Designing a minibinder against a Fusobacterium POTRA domain

An exposed strand edge poses a chemical problem: its backbone groups can hydrogen-bond to water, so a binder must replace that water with well-aligned partners while fitting the greasy and charged side chains nearby. Here such an edge lies beside a helix in a POTRA domain-containing protein from Fusobacterium. Every structure and binding effect below is a computed, presumably reasonable guess, and none is measured.

Target sequence: DNLIRNQNFSMPKNNEDNGQKNLILNVNSIVLEGNTIFEDFQIDAILRKYIGKNKNIYALINELENKYIERGYVTTKVGLNTEKSDFENGNISLFVLEGKIDKVFYDGKENKFKTFITFPQRENNILNIRDLDQGIDNLGDNSKMDIKASDKNEY

Starting binder sequence: MTPEEAEEVFEKAMEKFKELLKENPGKPVIMYQEINGYVVKMHRIKGVSDEESIRIGEKKFREVVDIVKKELEEEENQ

Predicted complex (target, then binder):
């Protein structure tokens, strides 16, 4: 059951301070689009903390991004969809841009065989530095590798 | 909050969730909605239709609304 009792107090939004980006508001709902990496339970504790009074949305974005980076997804970005968000009513829309392997070059040239050895799993094609380390070990040569990653999600 | 206001939150949230599914075909969608101190999660469920994801979310949200309305009634009797 996903039911949680949460105590929310209506509080004034803090004034912006000292040049740091803050977006502090009473959050009524949060939408997350584009995440395929994490199961719901892996991000649930983060998102739930930012429902309620006096929440900083840029802190939420930073915490989500850090979770991706900690798990090796170093080309993943989290952003605020200002066009889909209704800040007056606390309805926040976020997006995830998951960097995917587009092309891999070995000594300046594409090589399908080496690419298969380095990245044998092609299901999601999302760049993860830990998978890359293992693939380099599997390849076992001294090729110079350049990886081009792209994101095909539009925001 | 009144029981009528709780129903309005429920109806607006379900409408928004349906809209999000339409706007994001084939993409993951997750939505959290606050109601009277409770938080309800709705999402596109893998392996089922969007209509089924809506039905499941609606059922869970209705259960929360019923709890909220009961708590509001108890507060009136105090």
């Amino acid at each position: 059951d996903n039911l949680i009792r949460n105590q929310n107090f209506s509080m004034p939004k803090n004034n912006e301070d000292n040049g740091q980006k803050n977006l502090i508001l009473n959050v009524n709902s949060i939408v997350l689009e584009g995440n395929t990496i994490f199961e719901d339970f892996q991000i649930d504790a983060i998102l739930r903390k930012y429902i309620g009074k006096n929440k900083n949305i840029y802190a939420l974005i930073n915490e989500l991004e850090n979770k991706y980076i900690e798990r090796g997804y170093v080309t993943t970005k989290v952003g605020l969809n200002t066009e889909k968000s209704d800040f007056e009513n606390g309805n926040i829309s976020l997006f995830v841009l998951e960097g995917k392997i587009d092309k891999v070059f070995y000594d300046g040239k594409e090589n399908k065989f080496k690419t298969f050895i380095t990245f044998p799993q092609r299901e999601n094609n999302i760049l993860n530095i830990r998978d890359l380390d293992q693939g380099i070990d599997n390849l076992g040569d001294n090729s110079k590798m350049d990886i081009k990653a792209s994101d095909k999600n539009e925001y | 909050m009144t029981p009528e206001e709780a129903e309005e939150v429920f109806e607006k949230a379900m409408e928004k969730f349906k809209e999000l599914l339409k706007e994001n075909p084939g993409k993951p969608v997750i939505m959290y909605q606050e109601i009277n101190g409770y938080v309800v999660k709705m999402h596109r469920i893998k392996g089922v239709s969007d209509e089924e994801s809506i039905r499941i979310g609606e059922k869970k949200f209705r259960e929360v609304v019923d709890i909220v309305k009961k708590e509001l009634e108890e507060e009136e009797n105090q």

The 78-residue binder begins with its first strand paired to the target's N28–L32 stretch. Each trial mutates the working design, the best binder so far, and is compared with it.

Trial 1. What do L20N and G37T do? Prediction: The binder is predicted to bind worse. L20, in its first helix, rests against target V31, while loop residue G37 has no steady target contact. The variant cannot be placed reliably. Polar asparagine may suit valine poorly, or threonine may strain the loop, so the starting binder remains the working design.

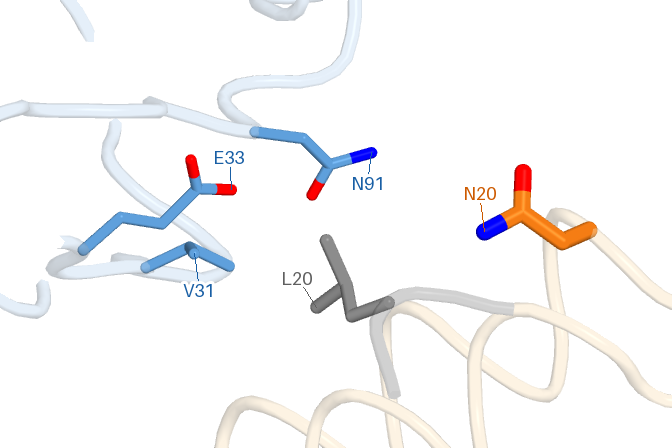
L20N overlaid on the earlier pose near target V31, E33 and N91, with the old side chain gray, the new one orange and target residues blue. Dashes in these pictures mark polar contacts in a single prediction; the text follows the consensus of the predictions, so the two can differ.

Trial 2. How does the binder fare with Q33R and H43K? Prediction: Predicted affinity decreases. Binder Q33, on the first strand, hydrogen-bonds to target N28, and H43, on the second, hydrogen-bonds to target D40. Lysine could complement that acid, whereas the longer arginine might disturb the N28 bond. With the new pose uncertain, neither idea can be checked, and the pair is dropped.

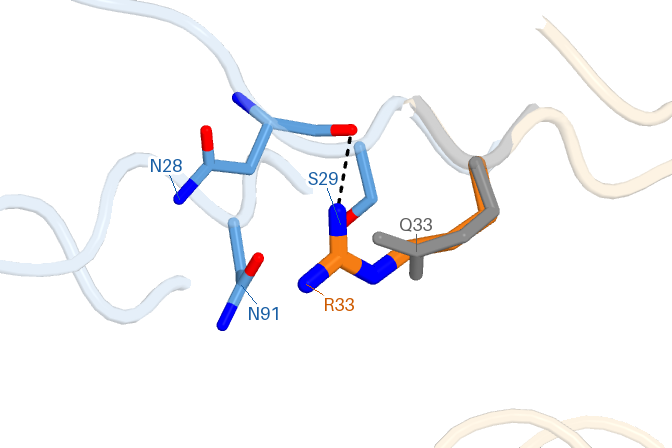
Q33R near target N28, S29 and N91.

Trial 3. What about H43K with E58K? Prediction: This variant is predicted to bind far better and becomes the working design. Binder K43 forms a salt bridge with target D40 where histidine made a hydrogen bond. Position 58, in the second helix, has no steady target contact before or after. Elsewhere, binder K16 gains a hydrogen bond to target S29, P28 a backbone bond to target G34, and K41 contact with target D44. Charge pairing is a plausible cause, but H43K also appears in trial 2 and cannot take sole credit.

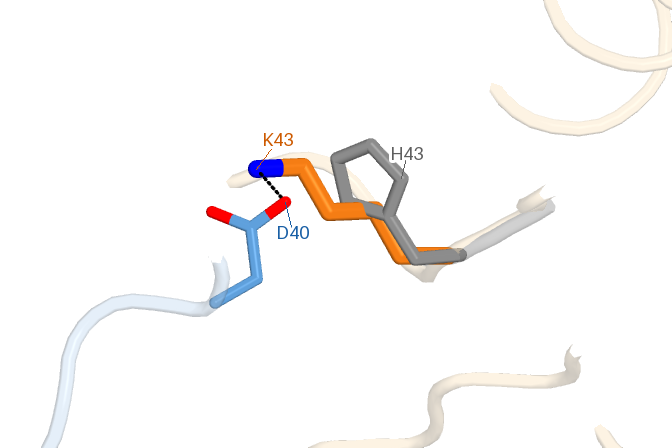
H43K beside target D40.

Trial 4. What follows from N24Y and E34R? Prediction: Predicted affinity falls sharply. Binder loop residue N24 hydrogen-bonds to target E33. Binder E34 pairs its backbone with target N28 and lies against N28 and I51. The larger replacements may crowd these sites, though no dependable pose shows this. Neither is kept.

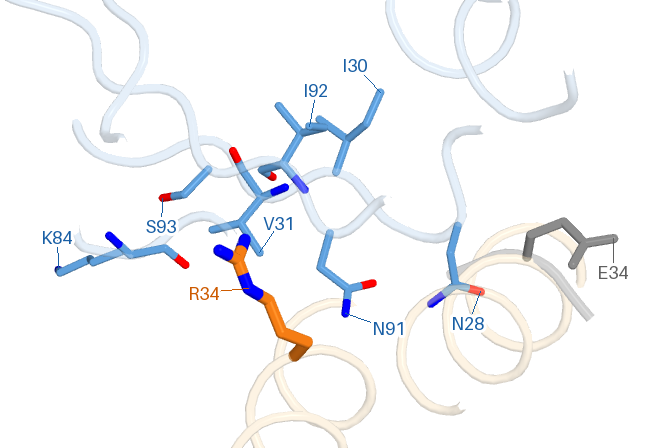
E34R overlaid on the earlier pose, with target residues including N28, I30, K84 and N91.

Trial 5. How do Y32R and K43A affect binding? Prediction: The variant is predicted to bind much worse and is discarded. Binder Y32 pairs its backbone with target I30, hydrogen-bonds to D44, and nestles against L47, R48 and I51. Arginine would replace its ring with a positive charge near target R48, while alanine cannot bridge to target D40. Either could explain why no clear binding arrangement emerges.

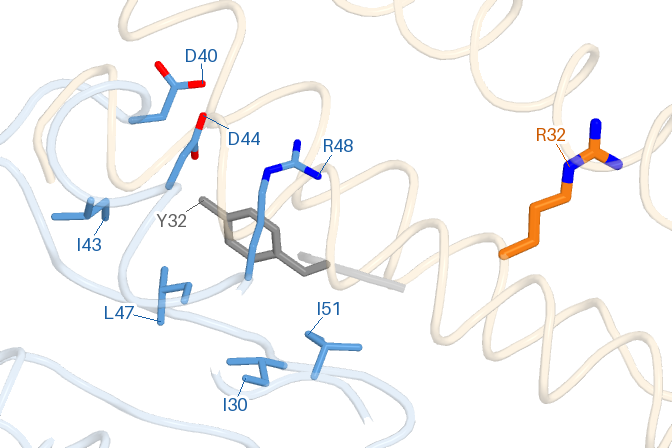
Y32R overlaid on the earlier pose, with target residues including I30, D44, L47, R48 and I51.

Trial 6. What happens with E34N and V39L? Prediction: Predicted affinity decreases greatly, so both are left behind. Binder N34 keeps glutamate's contacts with target N28 and I51. On the second strand, L39 still touches target R48 and I51 but loses valine's backbone hydrogen bond to R48. The binder's K16 and Q33 hydrogen bonds also disappear, as does Y32's contact with target R48. The larger leucine may nudge the sheet out of position.

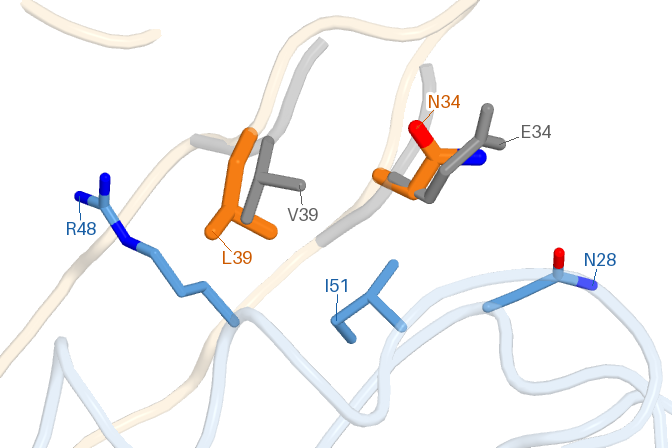
E34N and V39L with target N28, R48 and I51.

Trial 7. What is the effect of L20V and E34A? Prediction: Much weaker binding is expected, and the working design stands. Both mutations shorten binder side chains, one facing target V31 and the other target N28 and I51. Lost packing is a reasonable inference, although the variant's position is unresolved.

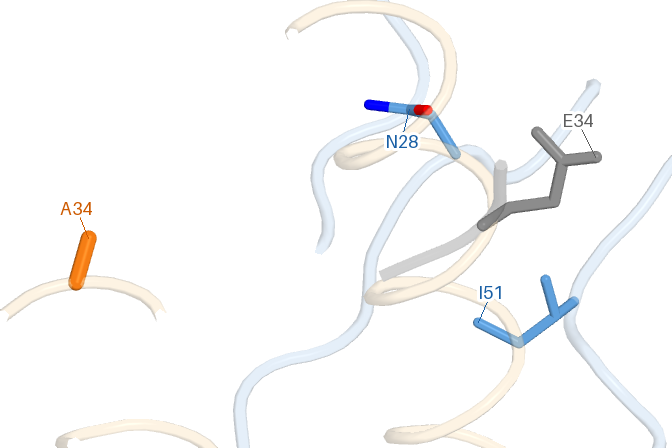
E34A overlaid on the earlier pose near target N28 and I51.

Trial 8. How does the binder respond to K43G and K58E? Prediction: It is predicted to bind far worse. Glycine removes the side chain that bridges to target D40 and may loosen the binder's strand. Restoring E58 adds negative charge, though K58 makes no steady target contact. No trustworthy pose separates these effects, and both lysines stay.

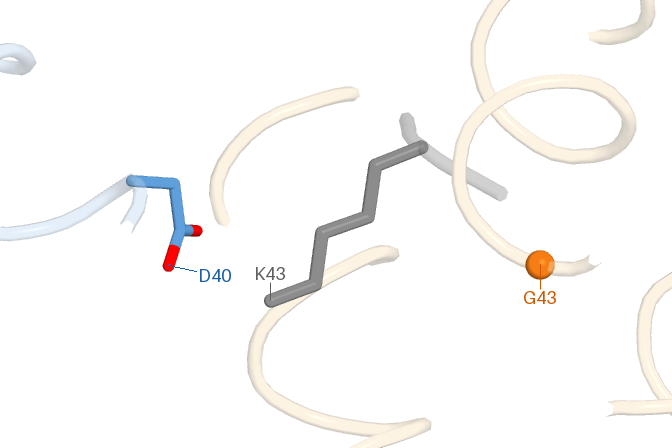
K43G overlaid on the earlier pose beside target D40.

Trial 9. What comes of L20W and K43H? Prediction: Predicted affinity drops steeply. Tryptophan may be too bulky where leucine meets target V31, and histidine, usually uncharged, is probably a weaker partner for target D40. The modelled placement is unreliable, and neither mutation goes forward.

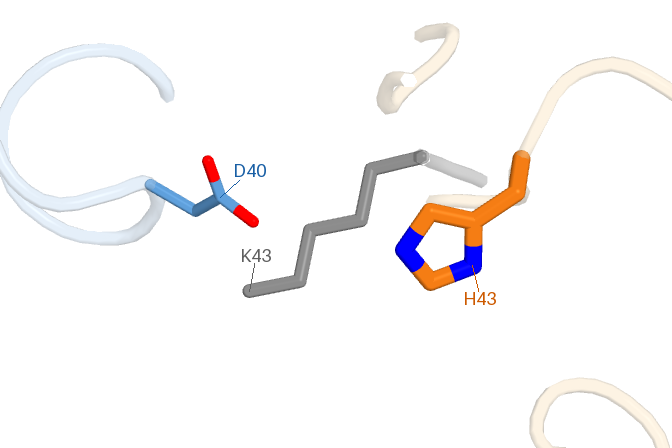
K43H beside target D40.

Trial 10. What about N24F with K43N? Prediction: The pair is predicted to bind much worse and is set aside. Phenylalanine cannot reproduce binder N24's side-chain hydrogen bonding near target E33, and neutral asparagine cannot form a salt bridge with target D40. Both polar contacts may matter, but the new interface is undefined.

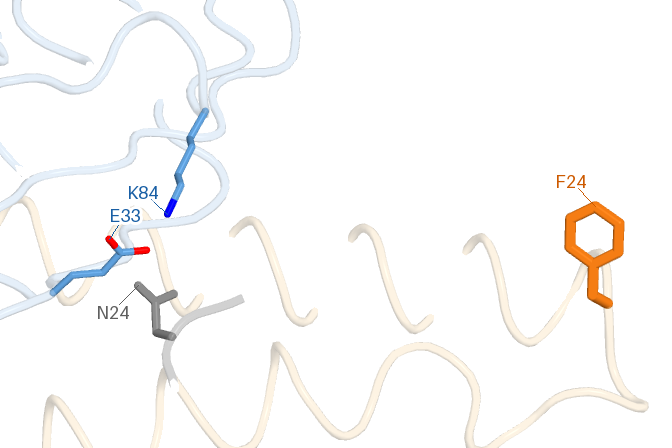
N24F overlaid on the earlier pose near target E33 and K84.

Trial 11. What do L20M and I30G bring? Prediction: They bring a large decrease in predicted affinity. Binder I30 both pairs its backbone with target L32 and leans on it. Glycine would remove that packing and make the strand more flexible, perhaps outweighing the milder methionine swap beside target V31. The variant lacks a convincing pose and is dropped.

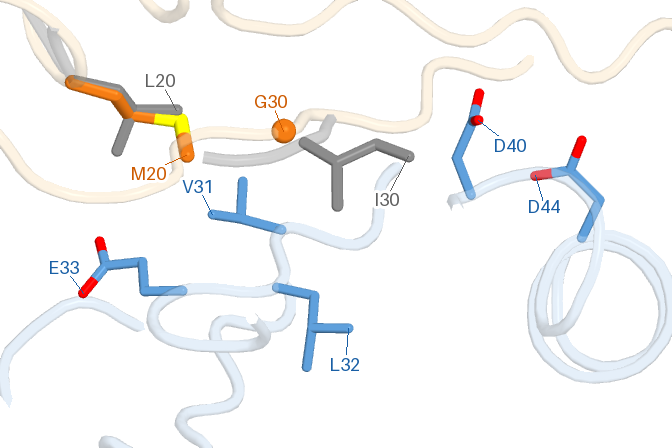
I30G and L20M overlaid on the earlier pose, with target residues including V31, L32 and D40.

Trial 12. How do M31I and K41R fare? Prediction: Binding is predicted to be far worse. Binder M31 contacts target V31, while K41 forms salt bridges with target D40 and D44, close to the like-charged R48. Both mutations preserve chemical character, so shape may be the issue, but the uncertain pose offers no explanation. Neither is retained.

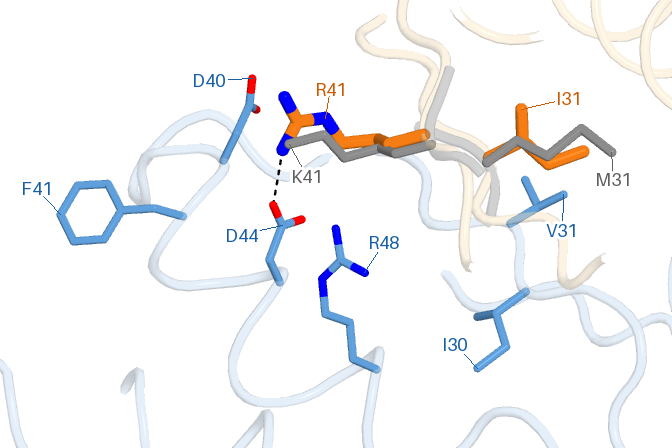
K41R and M31I, with target residues including V31, D40, D44 and R48.

Trial 13. What results from I30F and M31L? Prediction: Predicted affinity is much lower, leaving the working design unchanged. These neighbouring binder strand residues meet target L32 and V31, respectively. The replacements remain hydrophobic, yet yield no reliable complex, suggesting that greasiness alone is insufficient here.

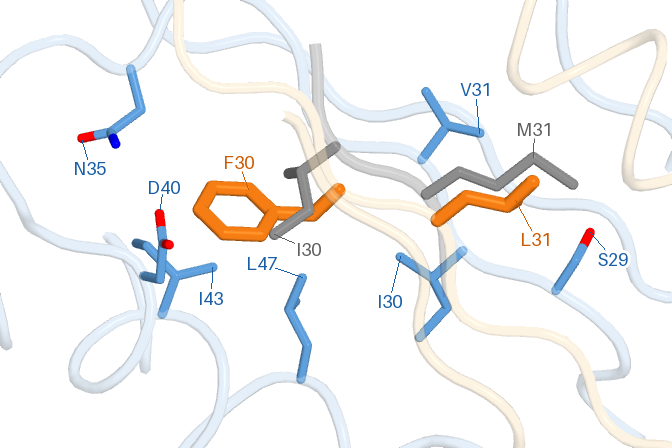
I30F and M31L, with target residues including I30, V31, D40 and I43.

Trial 14. What happens with K27I and P28H? Prediction: The variant is predicted to bind far worse and is not kept. Binder K27 has no steady target contact, but P28 bonds through its backbone to target G34 and sits against N35 and T36. Proline's rigid ring may hold this loop in a useful shape, though the variant's own contacts cannot be established.

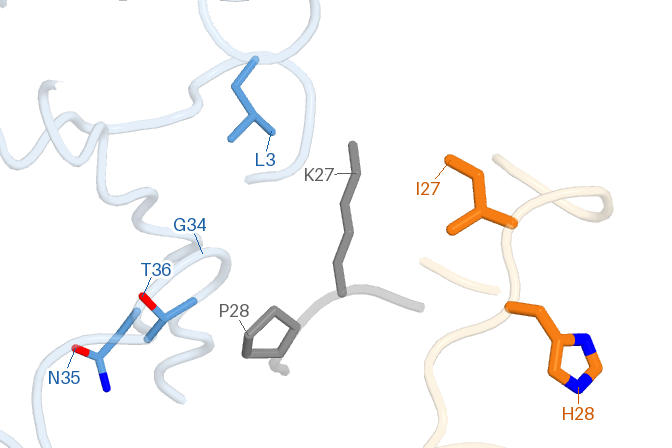
P28H and K27I overlaid on the earlier pose near target L3, G34, N35 and T36.

Trial 15. What is the effect of V39Y and K41H? Prediction: Predicted affinity decreases markedly, and both are discarded. Tyrosine may crowd the space binder V39 occupies beside target R48 and I51, echoing the leucine variant. Histidine would probably weaken charge pairing with target D40 and D44. With the placement in doubt, both remain inferences.

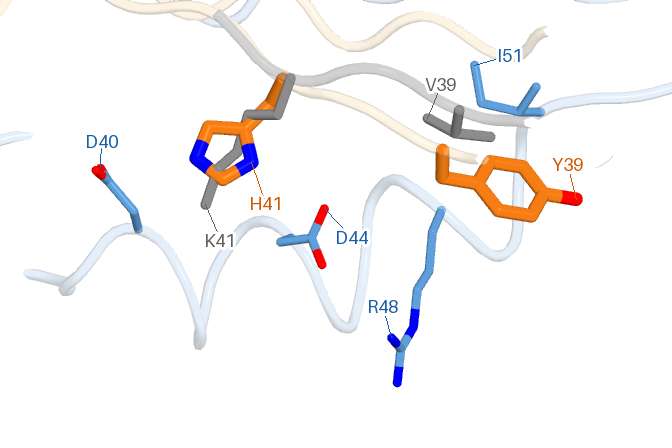
K41H and V39Y with target D40, D44, R48 and I51.

Trial 16. How about E23L and M31T? Prediction: The binder is predicted to bind much worse. Its first-helix residue E23 only grazes target K84, while M31 lies against target V31. Shorter, more polar threonine may cover that valine poorly, but no firm pose supports this. The working design carries on unchanged.

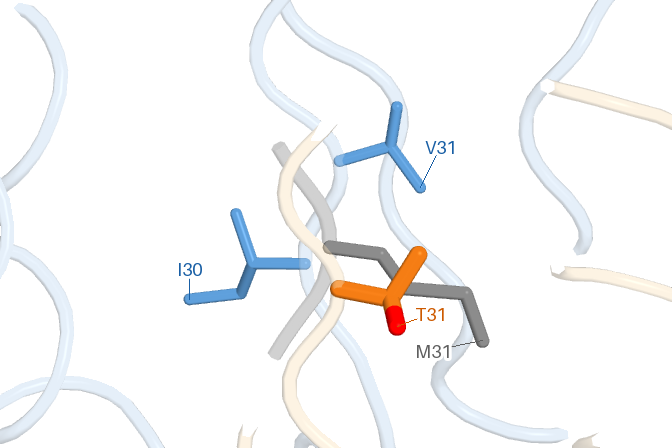
M31T near target I30 and V31.

Trial 17. What do E34N and Y38R do? Prediction: Predicted affinity increases, and this becomes the working design. Binder N34 preserves the backbone bond to target N28 and the packing against N28 and I51. Position 38, on the second strand, has no steady target contact as either residue, so the contacts do not explain the gain. Since E34N is tolerated here, V39L becomes the likelier cause of the loss in trial 6.

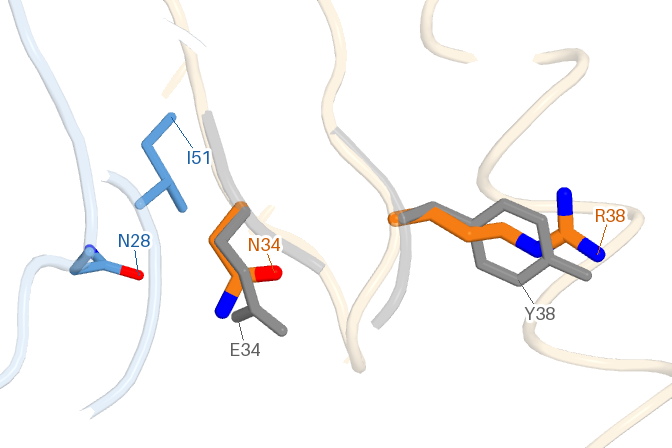
E34N and Y38R with target N28 and I51.

The best design overall comes from trial 17 and carries E34N, Y38R, H43K and E58K. Its interface is modelled with confidence, and it is predicted to bind far better than the start.

Final binder sequence: MTPEEAEEVFEKAMEKFKELLKENPGKPVIMYQNINGRVVKMKRIKGVSDEESIRIGKKKFREVVDIVKKELEEEENQ

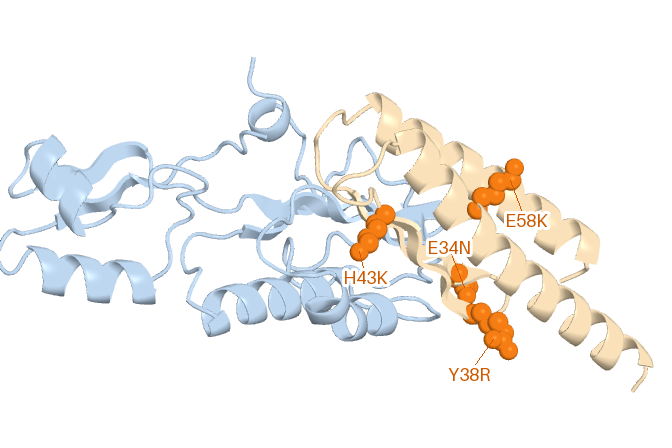
The whole final complex, with the target pale blue, the binder pale orange and side chains that differ from the start as orange spheres.

What does this target want? The predictions favor a binder strand whose positions 30, 32 and 34 pair with the backbone of target L32, I30 and N28, extended by P28 against target G34. They favor hydrophobic I30 against target L32, L20 and M31 against V31, aromatic Y32 against the target helix, and compact V39 beside R48 and I51. Lysines at binder positions 41 and 43 complement the acidic D40 and D44 patch. Polar K16, N24 and Q33 supply hydrogen bonds to target S29, E33 and N28, while position 34 accepts glutamate or asparagine.

The predictions argue against removing the positive charge at 41 or 43, adding bulk at 24 or 39, replacing P28 or Y32, and reshaping the hydrophobic side chains at 20, 30 and 31. Because every trial changes two residues, these preferences describe a pattern, and no single mutation's effect is isolated.